The target is a Rap1a immunity protein domain-containing protein from Halieaceae, possibly a single domain of it: MNRLIIAAAWLFASISTQAALTVDGYRDMQAKHGEDNEVLEIQVGMYVDGLLDGLFMISRDLPEEKRGWCIPDDEEITLDLALELFKEELSVRNAEYTEFSELGIQVPFSLVMVDALQRHYPCKS

Our starting binder is a 123-residue nanobody: QVQLQESGGGLVQAGGSLRLSCAASERDDSIIFMGWFRQAPGREREFLAQIDLYGGSTYYAESVKDRTTISRDNAKNTVYLEMNNLNADDTGIYFCAALKFRKGRYRELPLYWGQGTQVTVSS

The two are predicted to dock like this:
């Protein structure tokens, strides 16, 4: 059996099952694998880095009322800060996300990240 | 406010298939995903399937994923549920749901429900 074909199938299967990271998927990784699963921590980091790049690239062309955040020019949103804001947003809305999880609803990680950015960087008006 | 209209319910023979539609009354770009639920008599509402309206990602309840397909037609603002190999346990009211996200300071995640459509599986 060709080892490259098996490896490729594994990679494609992983990509297919995680095409859109969800709140339940993130919580499950934290609960089941703990702090010793560096591969999953790296995968979350790569996902967040790509997510932020896409969000900020597109948001340059959006008016403030549509994106809903205003990051100061002298502030940088690093990966670590973004994850901190994400985790805080999960905690603030824990009851809502628990209700969605109990209903079986899959909430995108990206939705929570947008919520976190909008909460922590409101536009002055 | 978006309104959801289910259609395609009715009487189905065991071993048959159902195909449900859920039409949103207007185009609403704030809808993030739409999904299908069902409620059998005397039971709690059960998640079946969900489709993300951005990238088209789909999610299925494990109990039905081998025989269930959710799909969309963005031009018609419509989401479809197909389920095959029906049995008596599939009898119930099938609900469409939509989750909206509002940007800016409006931070509610309102979940909207259709009125439901009855599916009855005869043995």

The site combines helices and loops. The target's Phe100, Leu103, Ile105, Pro108 and Leu111 offer hydrophobic surface, which the nanobody covers with CDR1, CDR3 and part of its framework. CDR2 meets the target's Gln106, while CDR3 also reaches its charged Arg93, Asp115 and Arg119.

Every structure and outcome here comes from a computational prediction, and none from a measurement. Numbering runs sequentially along each chain and follows no antibody scheme. We build each mutant on the current lead, the best design so far, and compare the two.

We begin in CDR3 with Tyr106 to Pro, which is predicted to be neutral. Neither residue holds a steady contact with the target, although the binder's Leu109 gains one with target Arg93. The starting design remains the current lead.

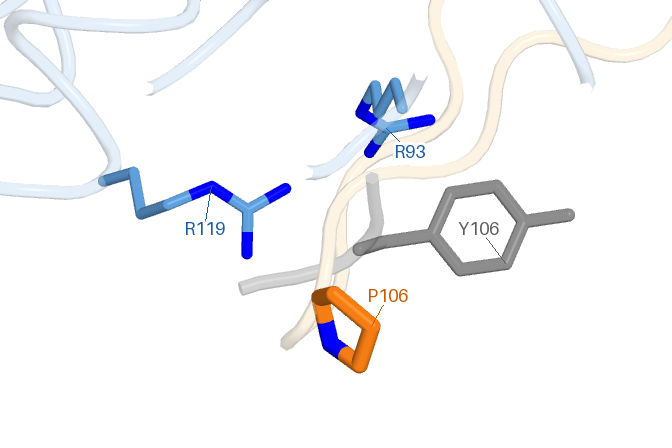
Tyr106 (gray) to Pro (orange) near target Arg93 and Arg119 (blue), with the old binder overlaid on the new pose. These views use one predicted model apiece and draw its polar contacts as dashes; the text counts only contacts that most of the models share.

In CDR2 we swap Gln50 to Ser, and the modelled interface deteriorates sharply. Glutamine rests against target Gln106 and hydrogen-bonds to its backbone. Serine is probably too short to do the same, though the mutant cannot be placed reliably enough to check.

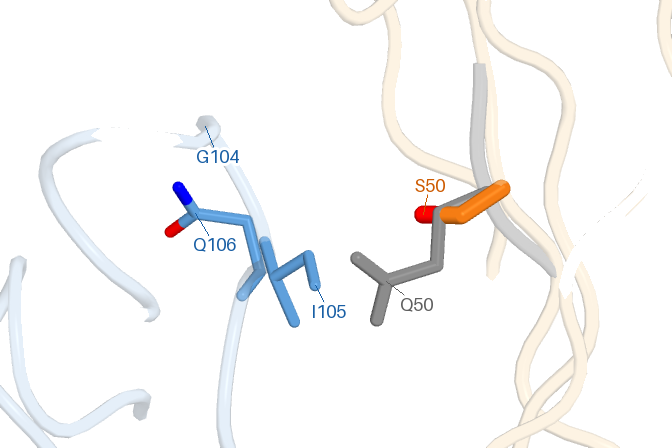
Gln50 to Ser, overlaid on the earlier pose, with target Gly104, Ile105 and Gln106.

Next, the binder's Leu111 to Tyr, in CDR3, comes out behind in the prediction. Leucine lies against target Ile105, a natural hydrophobic pairing. A larger ring with a polar tip may fit poorly there, but this mutant's pose is also uncertain.

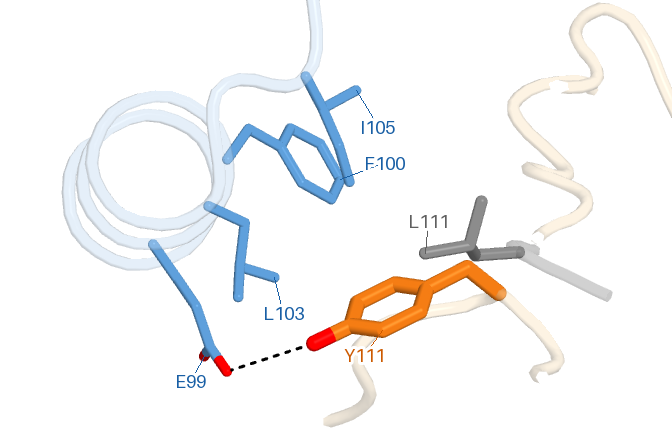
Binder Leu111 to Tyr beside target Glu99, Phe100, Leu103 and Ile105.

Swapping the binder's Gly104 to Ser, also in CDR3, leaves the prediction essentially unchanged. Glycine only grazes target Gly68 and Gln118, and serine finds no lasting partner, so there seems little to lose. We keep glycine.

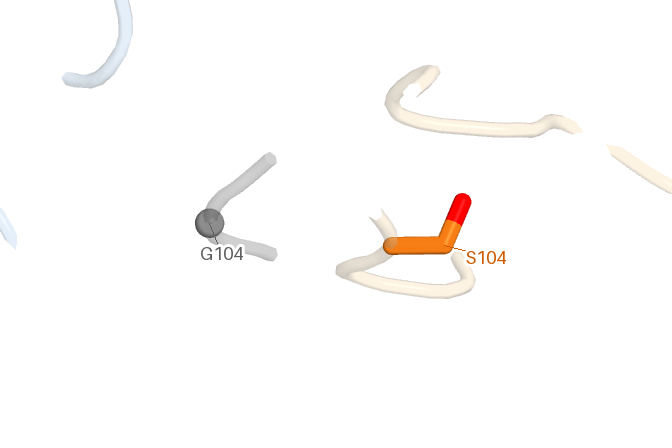
Binder Gly104 to Ser, with the old binder overlaid on the new pose and no target residue close enough to draw.

Now take two CDR3 swaps together, Phe101 to Leu and Arg105 to Pro. The predicted effect is positive. Phenylalanine sits against target Leu111 and Val114, whereas leucine merely brushes Asp115. Position 105 has no steady contact before or after. Elsewhere, the binder's Phe33 gains target Val107, and its Leu109 gains target Arg93. A smaller side chain and a stiffer backbone may let the loop settle differently, but we cannot credit either swap alone. Both go into the current lead.

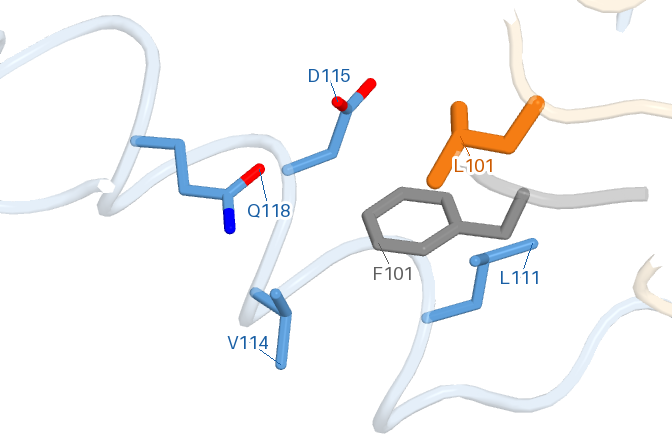
Phe101 to Leu with target Leu111, Val114, Asp115 and Gln118.

With Leu109 to Tyr, further along CDR3, the modelled interface improves. Leucine contacts target Arg93, Tyr97 and Phe100. Tyrosine gives up Tyr97, keeps the other two, and reaches the target's Leu111 and Asp115, hydrogen-bonding to the aspartate. The binder's Phe33 loses its Val107 contact. A ring tipped with a hydroxyl seems well suited to this border between hydrophobic and charged surface, and we carry it forward.

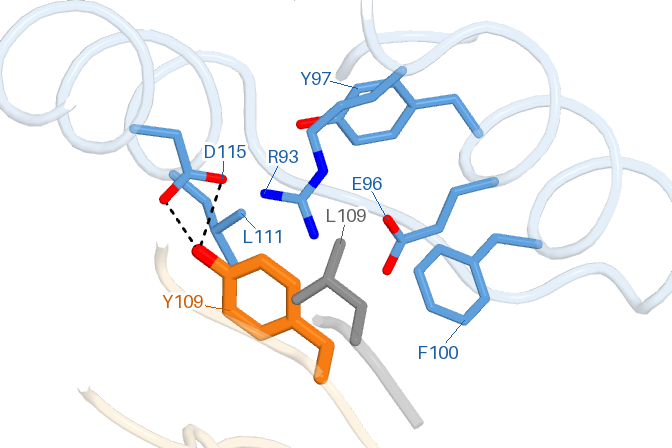
Leu109 to Tyr among target Arg93, Glu96, Tyr97, Phe100, Leu111 and Asp115.

Back in CDR2, Tyr59 to Thr is computed to be strongly unfavorable. Tyrosine spans target Thr22 and Gln106, while threonine touches only Gln106. The ring's reach across two separate stretches of the target chain is probably what matters.

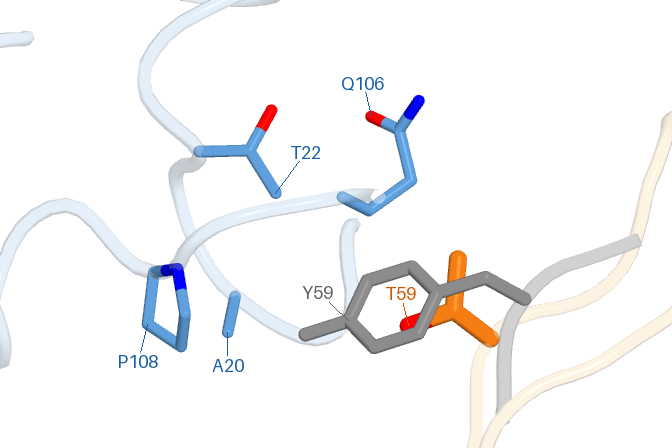
Tyr59 to Thr near target Ala20, Thr22, Gln106 and Pro108.

For Glu108 to Gly, in CDR3, the predicted effect is negative. Glutamate skims target Arg93, and glycine skims both Arg93 and Glu96. The mutant even adds a backbone hydrogen bond between binder Tyr109 and target Glu96, so the contacts do not explain the result. Extra loop flexibility or weaker attraction to Arg93 might.

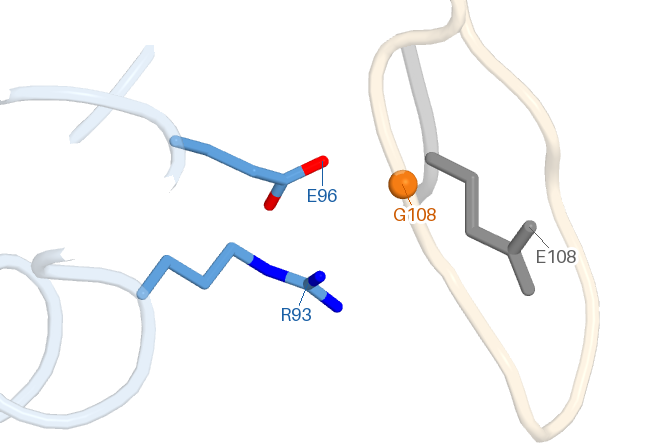
Glu108 to Gly beside target Arg93 and Glu96.

The binder's Gly104 to Arg is predicted to be deleterious. In the current lead, this glycine's backbone hydrogen-bonds to target Gln118, and arginine holds no steady contact. Losing that bond may be the cost. It is absent from the starting design, which could explain why serine is tolerated there.

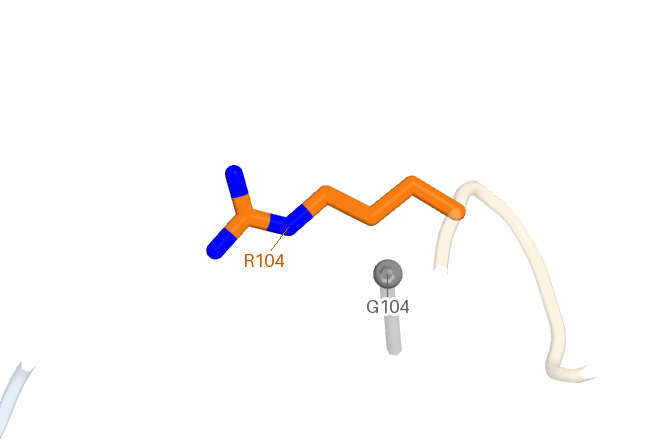
Binder Gly104 to Arg, with no target residue near enough to show.

When we swap Tyr109 to Arg, the modelled interface deteriorates. Arginine forms salt bridges with target Glu96 and Asp115 and still touches target Leu111. However, it loses Phe100 and brings a positive charge close to Arg93. The salt bridges apparently do not repay the lost packing and likely repulsion.

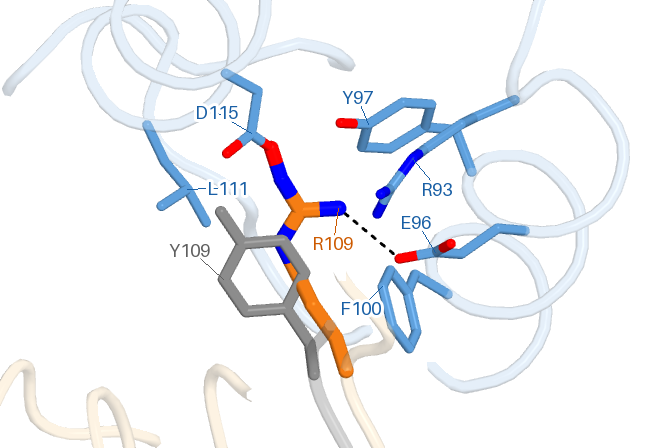
Tyr109 to Arg among target Arg93, Glu96, Tyr97, Phe100, Leu111 and Asp115.

We return to Tyr106 to Pro, and on this background it comes out ahead in the prediction. Tyrosine now leans on target Arg119, while proline only grazes that residue and Arg93. Its neighbor, binder Arg107, gains a hydrogen bond to the backbone of target Leu111. Consecutive prolines at 105 and 106 may brace the loop and position that arginine. So a swap that is neutral in one loop can help once its surroundings change. This mutant becomes the current lead.

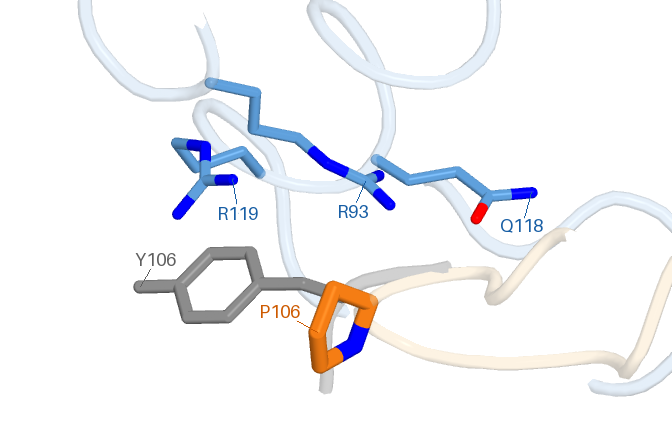
Tyr106 to Pro with target Arg93, Gln118 and Arg119.

The next mutant pairs Phe33 to Met, in CDR1, with Pro106 to Ser. It falls far behind in the prediction. Phenylalanine covers target Pro108 and Leu111, and methionine keeps only Pro108. Serine retains a faint touch on target Arg93. Binder Arg107 gains a hydrogen bond to target Gln118, but loses its bond to Leu111 and its packing against Val114. The missing ring, a looser loop, or both could be responsible.

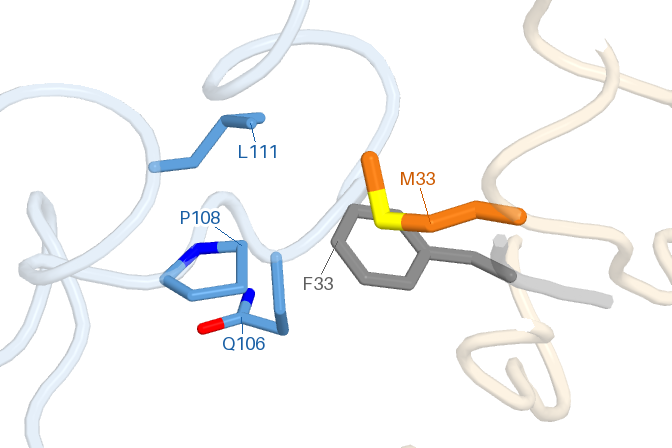
Phe33 to Met near target Gln106, Pro108 and Leu111.

Combining Tyr59 to Leu with Leu99 to Phe, in CDR3, is computed to be unfavorable. Position 59 loses target Ala19 and Thr22, keeping Gln106. Position 99 extends from target Phe100 to Val107 and Leu111 as well. The pose shifts, and CDR1 makes new contacts, while binder Arg107 loses its hydrogen bonds to target Arg93 and Leu111. The loss at 59 echoes the threonine mutant, though we cannot separate the two swaps.

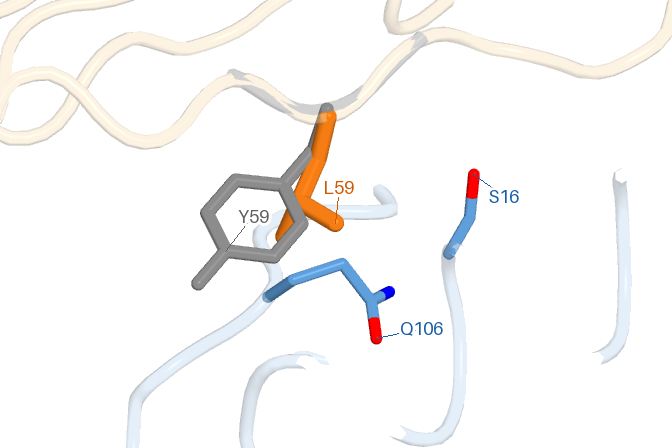
Tyr59 to Leu near target Ser16 and Gln106, with the old binder overlaid on the new pose.

Within CDR2, Asp52 to Glu together with Tyr54 to Gln has a strongly negative predicted effect. Neither position steadily contacts the target before or after, so their own contacts offer no explanation. Binder Phe33 and Arg107 both lose their hold on target Leu111, and Arg107 also leaves Val114, which suggests an indirect effect through loop shape.

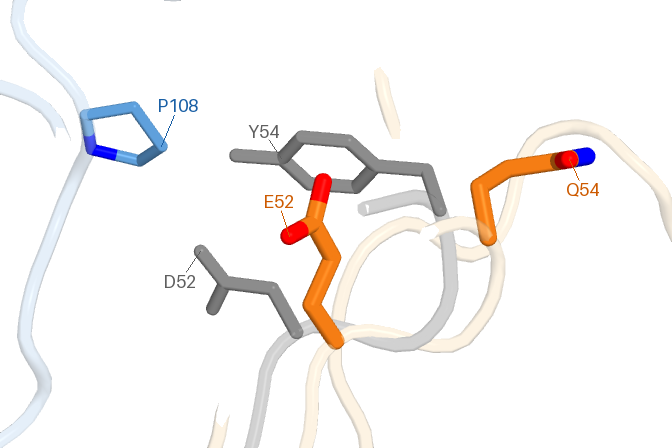
Asp52 to Glu and Tyr54 to Gln, with target Pro108.

Tyr109 to Pro is predicted to be highly deleterious. Tyrosine's contacts with target Arg93, Phe100, Leu111 and Asp115 give way to a glancing touch on Glu96. The pose shifts, and binder Phe33 and Arg107 again lose target Leu111. Proline has neither the reach nor the hydroxyl of tyrosine, and it may also distort the backbone.

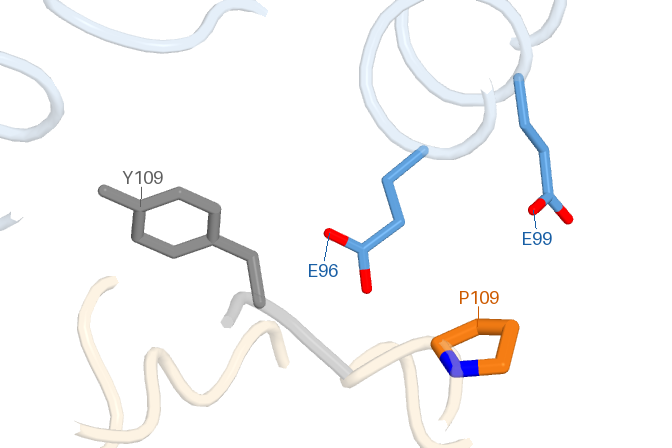
Tyr109 to Pro near target Glu96 and Glu99, with the old binder overlaid on the new pose.

The best design overall therefore carries Phe101 to Leu, Arg105 to Pro, Tyr106 to Pro and Leu109 to Tyr. It comes out far ahead of the start in the prediction, with moderate confidence in its modelled interface.

Here is its sequence: QVQLQESGGGLVQAGGSLRLSCAASERDDSIIFMGWFRQAPGREREFLAQIDLYGGSTYYAESVKDRTTISRDNAKNTVYLEMNNLNADDTGIYFCAALKLRKGPPREYPLYWGQGTQVTVSS

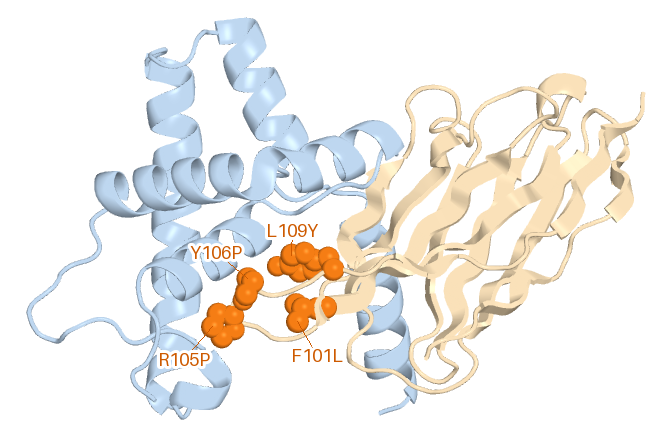
The final complex, with the target pale blue, the binder pale orange and the side chains that differ from the start as orange spheres.

What does this target want from a binder? The predictions favor tyrosine at binder position 109, where it both packs against target Phe100 and hydrogen-bonds to Asp115. Binder Arg107, never itself swapped, forms a salt bridge with the same aspartate, apparently helped by the prolines before it. Along the target's loops, the predictions favor a long polar glutamine at binder position 50, a far-reaching tyrosine at 59 and an aliphatic leucine at 111. The binder's Phe33, Phe37, Phe47 and Leu99 supply further hydrophobic packing, though none is tested alone.

The predictions argue against shortening the binder's side chains at 50 or 59, and against arginine or proline at 109, tyrosine at 111, glycine at 108 and arginine at 104. They also favor keeping the pair Asp52 and Tyr54, even though neither has a steady contact with the target.